# Mutational analysis of an antibody Fv against photoactive yellow protein

The target is photoactive yellow protein from Myxococcales: MRHGILEAESLTEDRLGQLSPEEFDALPFGAIKLDAEGRVLIYNAAESAFSRRKPVSVLGRRFFEEVAPCTNVASFRGRFDTLVERGHGTESFDFQFRFRWGTRNVRIRLMVLGDGSRWVFVTAVLTALIPLGEG

The starting Fv, numbered sequentially along each chain, is: VH: EVQLVQSGAEVKKPGESLKISCKGSGYTFTDYNIGWVRQMPGKGLEWMGDIEPKNSDKYYSEKFKVQVTISADKSISTAYLQWSSLKASDTAMYYCARVNQKKPLALDYWGQGTLVTVSS VL: DIVMTQTPLSLSVTPGQPASISCRSSQSLENSDGKYYLHWYLQKPGQSPQLLIYEVSKRFEGVPDRFSGSGSGTDFTLKISRVEAEDVGVYYCMQSSWEPDTFGQGTKVEIK

This is the structural model for those sequences.
Amino acid sequence: MRHGILEAESLTEDRLGQLSPEEFDALPFGAIKLDAEGRVLIYNAAESAFSRRKPVSVLGRRFFEEVAPCTNVASFRGRFDTLVERGHGTESFDFQFRFRWGTRNVRIRLMVLGDGSRWVFVTAVLTALIPLGEG
Amino acid sequence: EVQLVQSGAEVKKPGESLKISCKGSGYTFTDYNIGWVRQMPGKGLEWMGDIEPKNSDKYYSEKFKVQVTISADKSISTAYLQWSSLKASDTAMYYCARVNQKKPLALDYWGQGTLVTVSS
Amino acid sequence: DIVMTQTPLSLSVTPGQPASISCRSSQSLENSDGKYYLHWYLQKPGQSPQLLIYEVSKRFEGVPDRFSGSGSGTDFTLKISRVEAEDVGVYYCMQSSWEPDTFGQGTKVEIK
């Protein structure tokens, strides 16, 4: 197991504020920070590898409308918008990303902090493996 | 035998709409994405986007996202590429191709192409 | 976007001679699964492109074994051990490791 933060669920507001850019890229799960308009401010290495998108191709773009339109639904964006309206809070739920290369099950954690920062954490769940060499 | 058959060449004026088609046969149409590739006159190949016919999920290149609409009718094994308002710069050859997820996103079978000419 | 750069852009080959085409990506094509999603296509004069090689080195069905692919990281090569007249056309590499999929600019192979 990695020393430190192993799951998005264990990440506190205080720990989140202490992480360097290098530490964000070392997290074993995806980390995305959004601005008030939903534009991507941070897109760590784990999320980049998961989505097959380099940070330079997503930074500054709108997350729900441009980067991940499959999340622009009530079961994801609706929960996010509710937290934003409250001004603070967290919510975790299962979600399914459909990519050109296949469907991936994830655990999502949304965080809206008192300072107005907005976060999406993505933990991949390996529920289906394609057998190699099957004849 | 896997085949992708595209609709015939089109000559259009700027501002007109157009919908071209790509019909798949010889395989289970809903098992593979259909991708669209543009080739401008005398130029190379550009990936435009693809569609998963089973659920109508669409994946666009950012360059083409607002220029075209990709769709499919799985009941007739057909994918479509359409413009609401053509520009002269849309003059190109347009190919459809089958996306093979296990040859990881390689375009394994191609249609014959549809030449679209847009001129005043 | 990942830029794919092919060299040479044009190549004249005597029949029976080998040919080699280079494709270089602006960033590593290694995916999280340790694989490289790099493919090669041939567009013969007046025809649609056709798949030759997928996943760096795997020949597609019906492709003669005189075609081979190799490479890793950012550097990839297509080789034709003995060029035949039917091999003329434009060769394209394409990466699907990182969105969006991008093609090289093409290498025209001619018989001299």
């Amino acid at each position: 197991m990695r020393h430190g933060i192993l799951e998005a669920e264990s990440l506190t507001e205080d720990r989140l504020g202490q992480l360097s850019p290098e530490e964000f890229d070392a997290l074993p799960f995806g980390a995305i920070k959004l601005d008030a308009e939903g534009r991507v401010l941070i897109y760590n290495a784990a999320e980049s590898a998961f989505s097959r998108r380099k940070p330079v191709s997503v930074l500054g773009r709108r997350f729900f409308e441009e980067v991940a339109p499959c999340t622009n639904v009530a079961s994801f964006r609706g929960r996010f918008d509710t937290l934003v309206e409250r001004g603070h809070g967290t919510e975790s739920f299962d979600f399914q990303f459909r990519f050109r290369w296949g469907t991936r099950n994830v655990r999502i954690r949304l965080m809206v902090l008192g300072d107005g920062s907005r976060w999406v954490f993505v933990t991949a769940v390996l529920t289906a493996l394609i057998p190699l060499g099957e004849g | 035998e896997v085949q992708l058959v595209q609709s015939g060449a089109e000559v259009k004026k700027p501002g007109e709409s157009l919908k071209i088609s790509c019909k798949g046969s010889g395989y289970t149409f809903t098992d593979y994405n259909i991708g669209w590739v543009r080739q401008m006159p005398g130029k190379g190949l550009e990936w435009m986007g693809d569609i998963e016919p089973k659920n109508s999920d669409k994946y666009y290149s950012e360059k083409f996202k607002v220029q075209v609409t990709i769709s499919a009718d799985k009941s007739i094994s057909t994918a479509y590429l359409q413009w609401s308002s053509l520009k002269a710069s849309d003059t190109a050859m347009y190919y459809c191709a089958r996306v093979n997820q296990k040859k990881p996103l390689a375009l394994d079978y191609w249609g014959q192409g549809t030449l679209v000419t847009v001129s005043s | 976007d990942i830029v794919m750069t092919q060299t040479p852009l044009s190549l004249s080959v005597t029949p029976g001679q080998p040919a080699s085409i280079s494709c270089r990506s602006s960033q590593s094509l290694e995916n999280s699964d340790g694989k490289y999603y790099l493919h090669w296509y041939l567009q013969k004069p007046g025809q649609s492109p056709q798949l030759l090689i997928y996943e760096v080195s795997k020949r597609f069905e019906g492709v003669p074994d005189r075609f081979s692919g190799s490479g890793s990281g950012t550097d990839f090569t297509l080789k034709i051990s003995r060029v035949e007249a039917e091999d003329v056309g434009v060769y394209y590499c394409m990466q699907s490791s990182w969105e969006p999929d991008t093609f090289g600019q093409g290498t025209k192979v001619e018989i001299k």

All structures and binding outcomes described here are computational predictions, and none comes from an experiment.

## Trial 1: VH Y59K and VL S97R

Combining VH Y59K with VL S97R causes a large predicted loss of affinity. In the starting design, VH Tyr59 in CDR-H2 hydrogen-bonds to the backbone of target Arg98 and lies against Phe99 and Arg100, while VL Ser97 in CDR-L3 grazes target Arg52. The variant cannot be placed reliably on the target. Both mutations bring positive charge near arginines, so repulsion is plausible, but their effects cannot be separated. The starting design remains the running best.

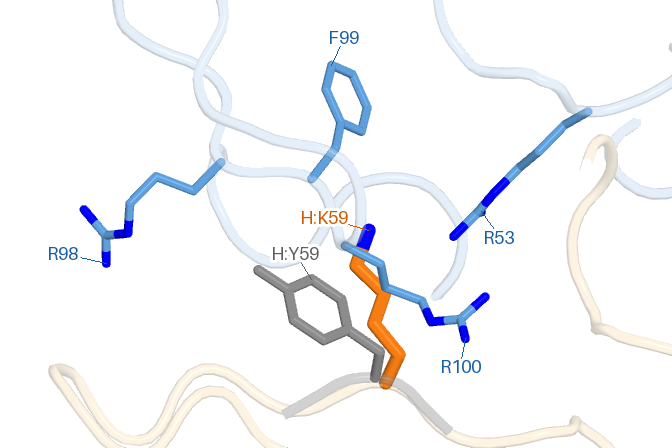
VH Y59K is overlaid on the earlier pose near target Arg98, Phe99 and Arg100, with the old side chain gray, the new one orange and target residues blue. Each close-up shows one of several predicted models, with close polar atoms joined by dashes; the text follows the consensus of the predictions, so the two can differ.

## Trial 2: VL V56A

VL V56A leaves predicted affinity about the same and is not kept. Neither valine nor alanine at this CDR-L2 position makes lasting contact with the target. Elsewhere, VH Tyr59 loses its hydrogen bond to target Arg98, which suggests that this bond contributes little.

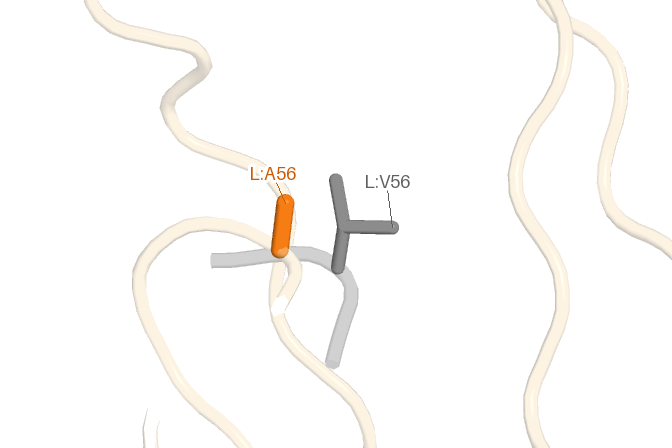
VL V56A is shown with no target residue close enough to draw.

## Trial 3: VH Q101R

With VH Q101R, predicted binding is essentially unchanged. Glutamine and arginine at this CDR-H3 position both hydrogen-bond to the backbone of target Arg100 and rest against Arg100 and Trp101, so the new residue appears simply to take over the old role. The VH Tyr59 hydrogen bond again disappears. The running best stays as it is.

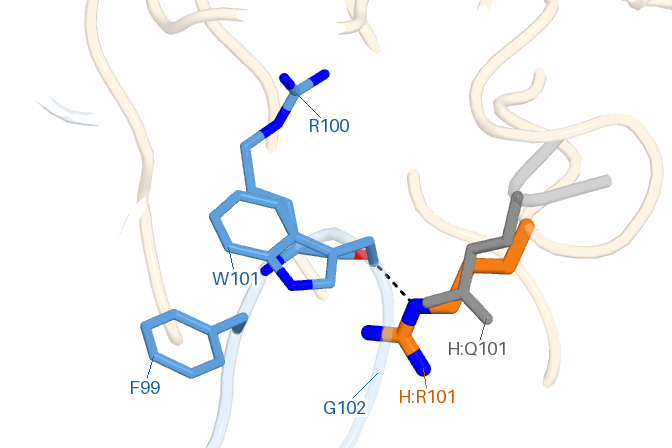
VH Q101R appears beside target Phe99, Arg100, Trp101 and Gly102.

## Trial 4: VH P104K and VL D101P

VH P104K and VL D101P together are predicted to strengthen binding, and both enter the running best. VH position 104 in CDR-H3 has no stable target contact before or after. In CDR-L3, the salt bridge from VL Asp101 to target Arg100 gives way to proline packing against the same arginine. VL Ser32 gains contact with target Ala49, VH Tyr59 loses its hydrogen bond, and VL Glu99 loses its salt bridge to target Arg53. Removing one proline and adding another may reshape the loops favorably, although neither mutation can be credited alone.

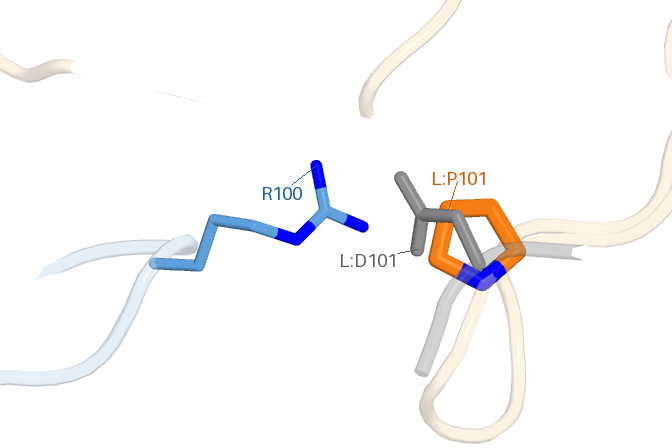
VL D101P is shown next to target Arg100.

## Trial 5: VH K102S

VH K102S makes no appreciable difference to predicted affinity and is set aside. Neither side chain at this CDR-H3 position engages the target consistently, so the lysine's length and charge seem dispensable.

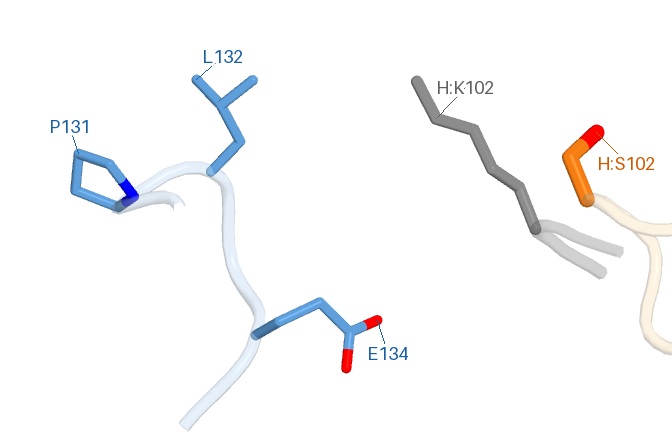
VH K102S is drawn with target Pro131, Leu132 and Glu134.

## Trial 6: VH L105Q and VL E99Y

When VH L105Q is paired with VL E99Y, predicted affinity falls sharply. In the running best, VH Leu105 in CDR-H3 and VL Glu99 in CDR-L3 both lie against target Arg100 and Trp101. The glutamate also forms a salt bridge with target Arg100 and a backbone-to-backbone hydrogen bond with target Arg52. No dependable binding geometry emerges for the variant, which is discarded. Making the leucine site polar, replacing the acid with a bulky neutral ring, or both could be responsible.

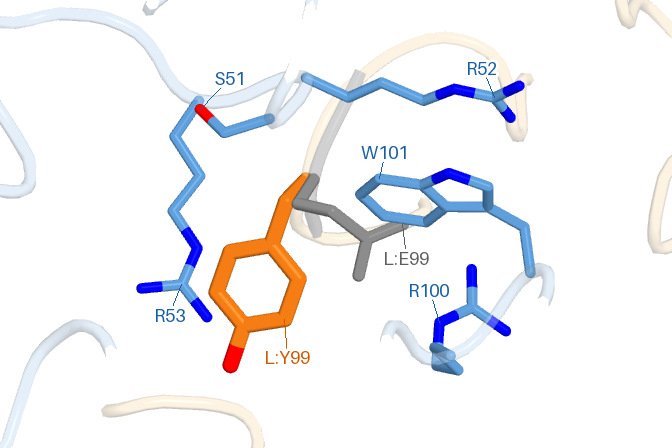
VL E99Y is superimposed on the earlier pose among target Arg52, Arg53, Arg100 and Trp101.

## Trial 7: VL N31L

VL N31L yields a predicted gain and joins the running best. Asparagine and leucine at this CDR-L1 position both contact target Arg52, while neighboring VL Ser32 loses its contact with target Ala49. Leucine acquires no new partner, so the benefit may come from a better match between its nonpolar surface and the aliphatic part of the arginine.

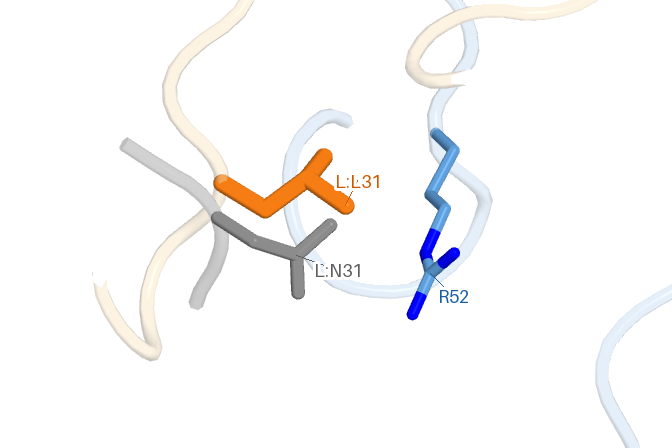
VL N31L appears alongside target Arg52.

## Trial 8: VH Y59D and VL S97W

The combination of VH Y59D and VL S97W is predicted to weaken binding and is dropped. VH Tyr59, which here contacts target Arg100 and bonds to the Arg98 backbone, gives way to an aspartate that forms a salt bridge with Arg100. VL Trp97 reaches target Arg52, Leu129 and Pro131, whereas serine only brushes Arg52.

The pose shifts, bringing VL Glu30 and Leu31 onto target Leu132 and Pro131, respectively. Target Arg52 loses its contact with VL Leu31 and its hydrogen bond with VL Tyr37, and VH Gln101 no longer bonds to target Arg100. The new interactions apparently fail to compensate for those displaced.

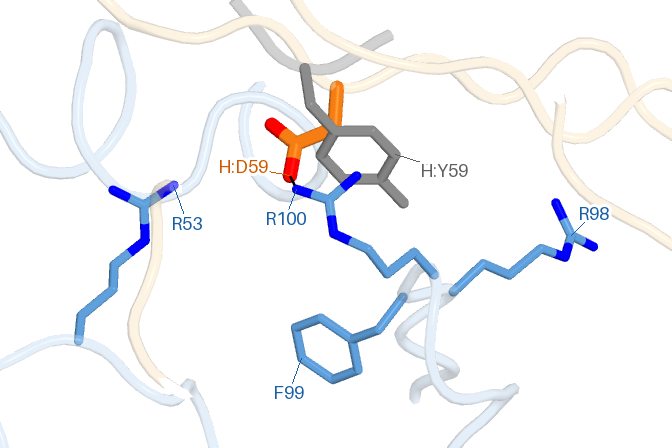
VH Y59D is shown with target Arg53, Arg98, Phe99 and Arg100.

## Trial 9: VH L105P and VL E99D

VH L105P with VL E99D produces a large predicted loss, and neither is retained. VH Pro105 only skims target Arg100 and lacks the leucine's contact with Trp101. VL Asp99 preserves the salt bridge to target Arg100 but gives up the backbone bond to Arg52 and the packing against Arg53 and Trp101. The binder shifts, and VL Tyr37 no longer rests on target Arg52. Keeping the charge thus seems insufficient when the surrounding fit is disturbed.

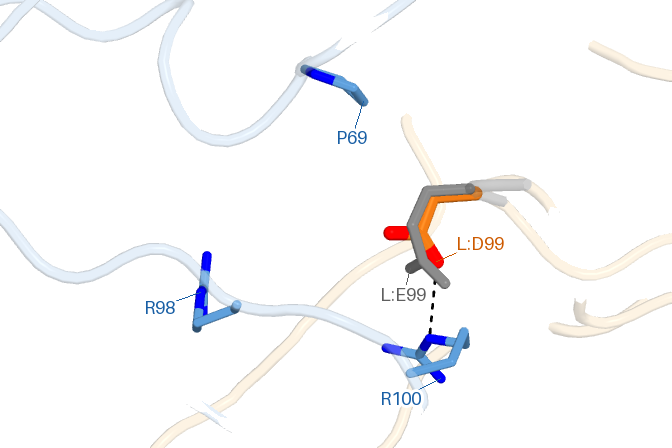
VL E99D is shown near target Pro69, Arg98 and Arg100, with the old binder overlaid on the new pose.

## Trial 10: VH Q101R and VL E30L

With VH Q101R and VL E30L, predicted affinity rises, and the pair is carried forward. VH Arg101 keeps the glutamine's bond to the target Arg100 backbone and its contact with Trp101, and also reaches Gly102. VL Glu99 gains packing against target Arg100. VL position 30 in CDR-L1 has no persistent contact in either form. VH Q101R is neutral in the starting design, so the gain could reflect VL E30L, the altered background or the mutations acting together.

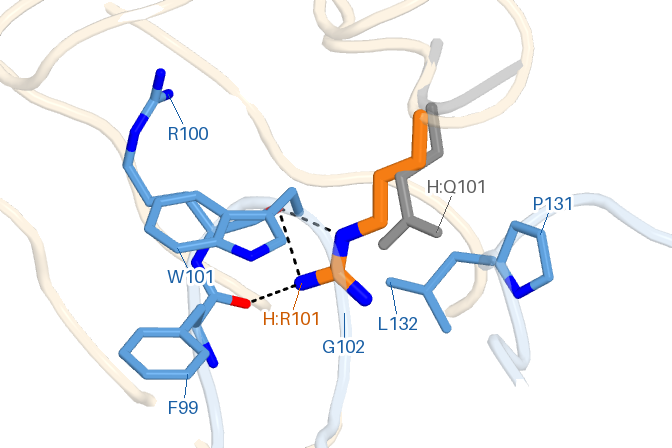
VH Q101R is drawn among target residues including Arg100, Trp101 and Gly102.

## Trial 11: VH D31S and VH K102A

After VH D31S and VH K102A, predicted affinity holds roughly steady, and the running best is unchanged. VH Ser31 in CDR-H1 lightly touches target Gly133, where the aspartate has no regular partner. VH Ala102 loses the lysine's faint contacts with target Glu134 and Gly135. These marginal encounters with the target's C-terminus appear to matter little.

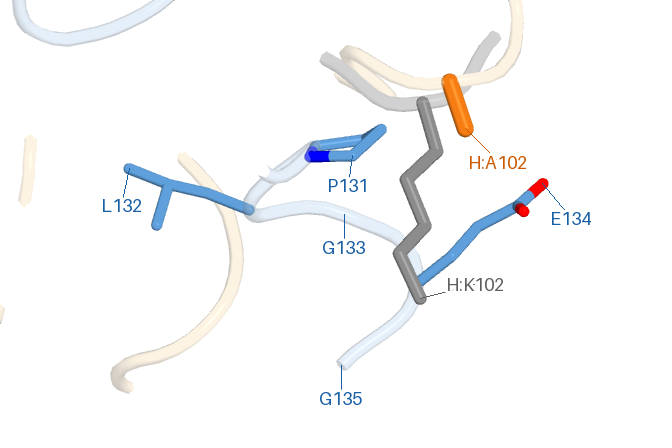
VH K102A appears beside the target segment from Pro131 to Gly135.

## Trial 12: VH D50I and VL P101E

Introducing VH D50I and VL P101E leads to a predicted loss, so neither is adopted. In CDR-H2, VH Ile50 still touches target Arg100 but cannot form the aspartate's salt bridge. VL Glu101 keeps the proline's contact with that arginine and adds a salt bridge of its own. However, target Arg100 loses its packing with VH Trp47 and its salt bridge with VL Glu99, which also leaves target Trp101.

New polar links join VH Lys65 to target Glu66, VH Lys102 to target Glu134, and VL Asp33 to target Arg52. They do not rescue the variant, suggesting that the placement of acids around target Arg100 matters more.

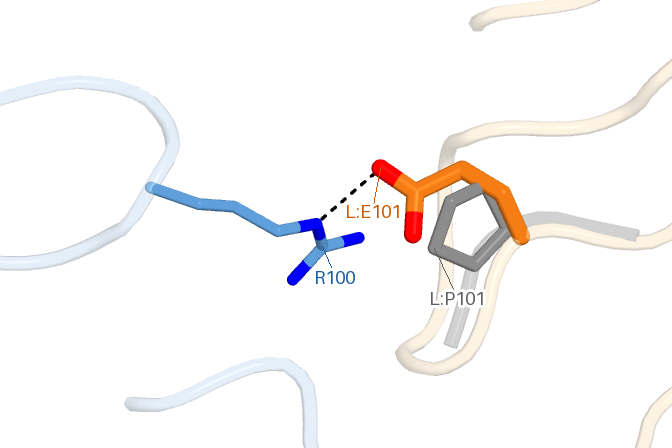
VL P101E is shown against target Arg100.

## Trial 13: VH D50Q and VL E99Q

VH D50Q plus VL E99Q is predicted to weaken binding greatly, and the pair is rejected. Both original acids form salt bridges with target Arg100, whereas the variant has no trustworthy pose. Glutamine is polar and broadly similar in size but uncharged, so the lost negative charge is the likely cause. The share belonging to each position is unresolved.

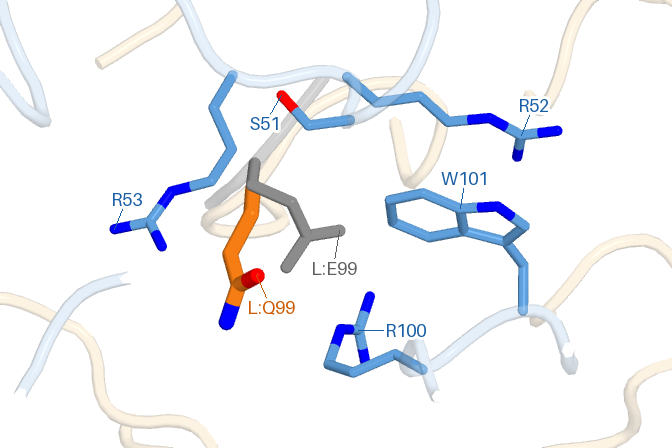
VL E99Q is overlaid on the earlier pose beside target Arg52, Arg53, Arg100 and Trp101.

## Trial 14: VL D33N

VL D33N is about neutral for predicted binding and is not carried forward. Both residues at this CDR-L1 position graze target Arg52, and asparagine also brushes Glu134. VH Lys104 gains contact with target Glu134, while VH Arg101 leaves target Gly102 and VL Tyr37 loses its hydrogen bond to target Arg52. These changes may be minor or may offset one another.

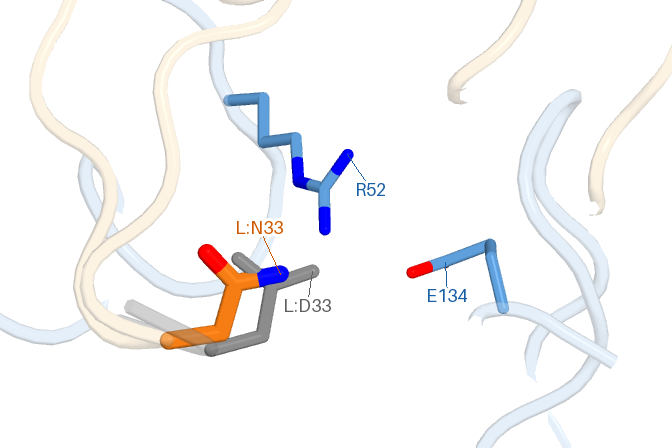
VL D33N is drawn with target Arg52 and Glu134.

## The final design and what the predictions favor

The best design overall comes from trial 10 and carries VH Q101R and P104K with VL E30L, N31L and D101P. Its predicted affinity is far above that of the starting Fv, and its interface is modelled with confidence.

Its sequence is: VH: EVQLVQSGAEVKKPGESLKISCKGSGYTFTDYNIGWVRQMPGKGLEWMGDIEPKNSDKYYSEKFKVQVTISADKSISTAYLQWSSLKASDTAMYYCARVNRKKKLALDYWGQGTLVTVSS VL: DIVMTQTPLSLSVTPGQPASISCRSSQSLLLSDGKYYLHWYLQKPGQSPQLLIYEVSKRFEGVPDRFSGSGSGTDFTLKISRVEAEDVGVYYCMQSSWEPPTFGQGTKVEIK

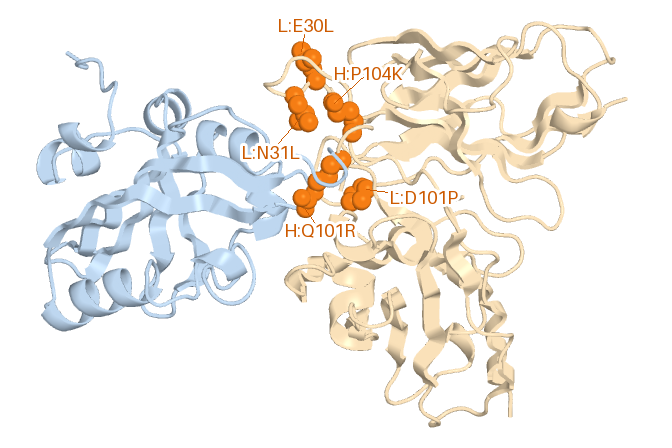
The final complex shows the target in pale blue and the binder in pale orange, with side chains that differ from the start as orange spheres.

The predictions favor a binder that surrounds target Arg100 with both negative charge and close packing. Acids at VH 50 and VL 99 supply the charge, while VH Trp47, Tyr59 and Leu105 and VL Pro101 supply aromatic and aliphatic surfaces. A hydrogen-bond donor at VH 101, either glutamine or arginine, holds the target backbone beside Trp101.

Around target Arg52, the favored arrangement has leucine at VL 31, aromatic residues at VL 37 and 98, and a backbone bond from VL Glu99. At the edges, VH Asp57, VH Glu62 and VL Gln27 pair with target Arg98, Arg61 and Lys54, respectively, although no trial tests them.

VL 33 and 56 and VH 31 and 102 tolerate the substitutions tried. The predicted losses all come from paired mutations, so the cautions apply to combinations: avoid neutralizing or relocating the acids around target Arg100, replacing VH Leu105 together with VL Glu99, or exchanging VH Tyr59 for a charged residue while enlarging VL Ser97. In these models, extra peripheral contacts do not make up for a disturbed fit around target Arg100 and Arg52.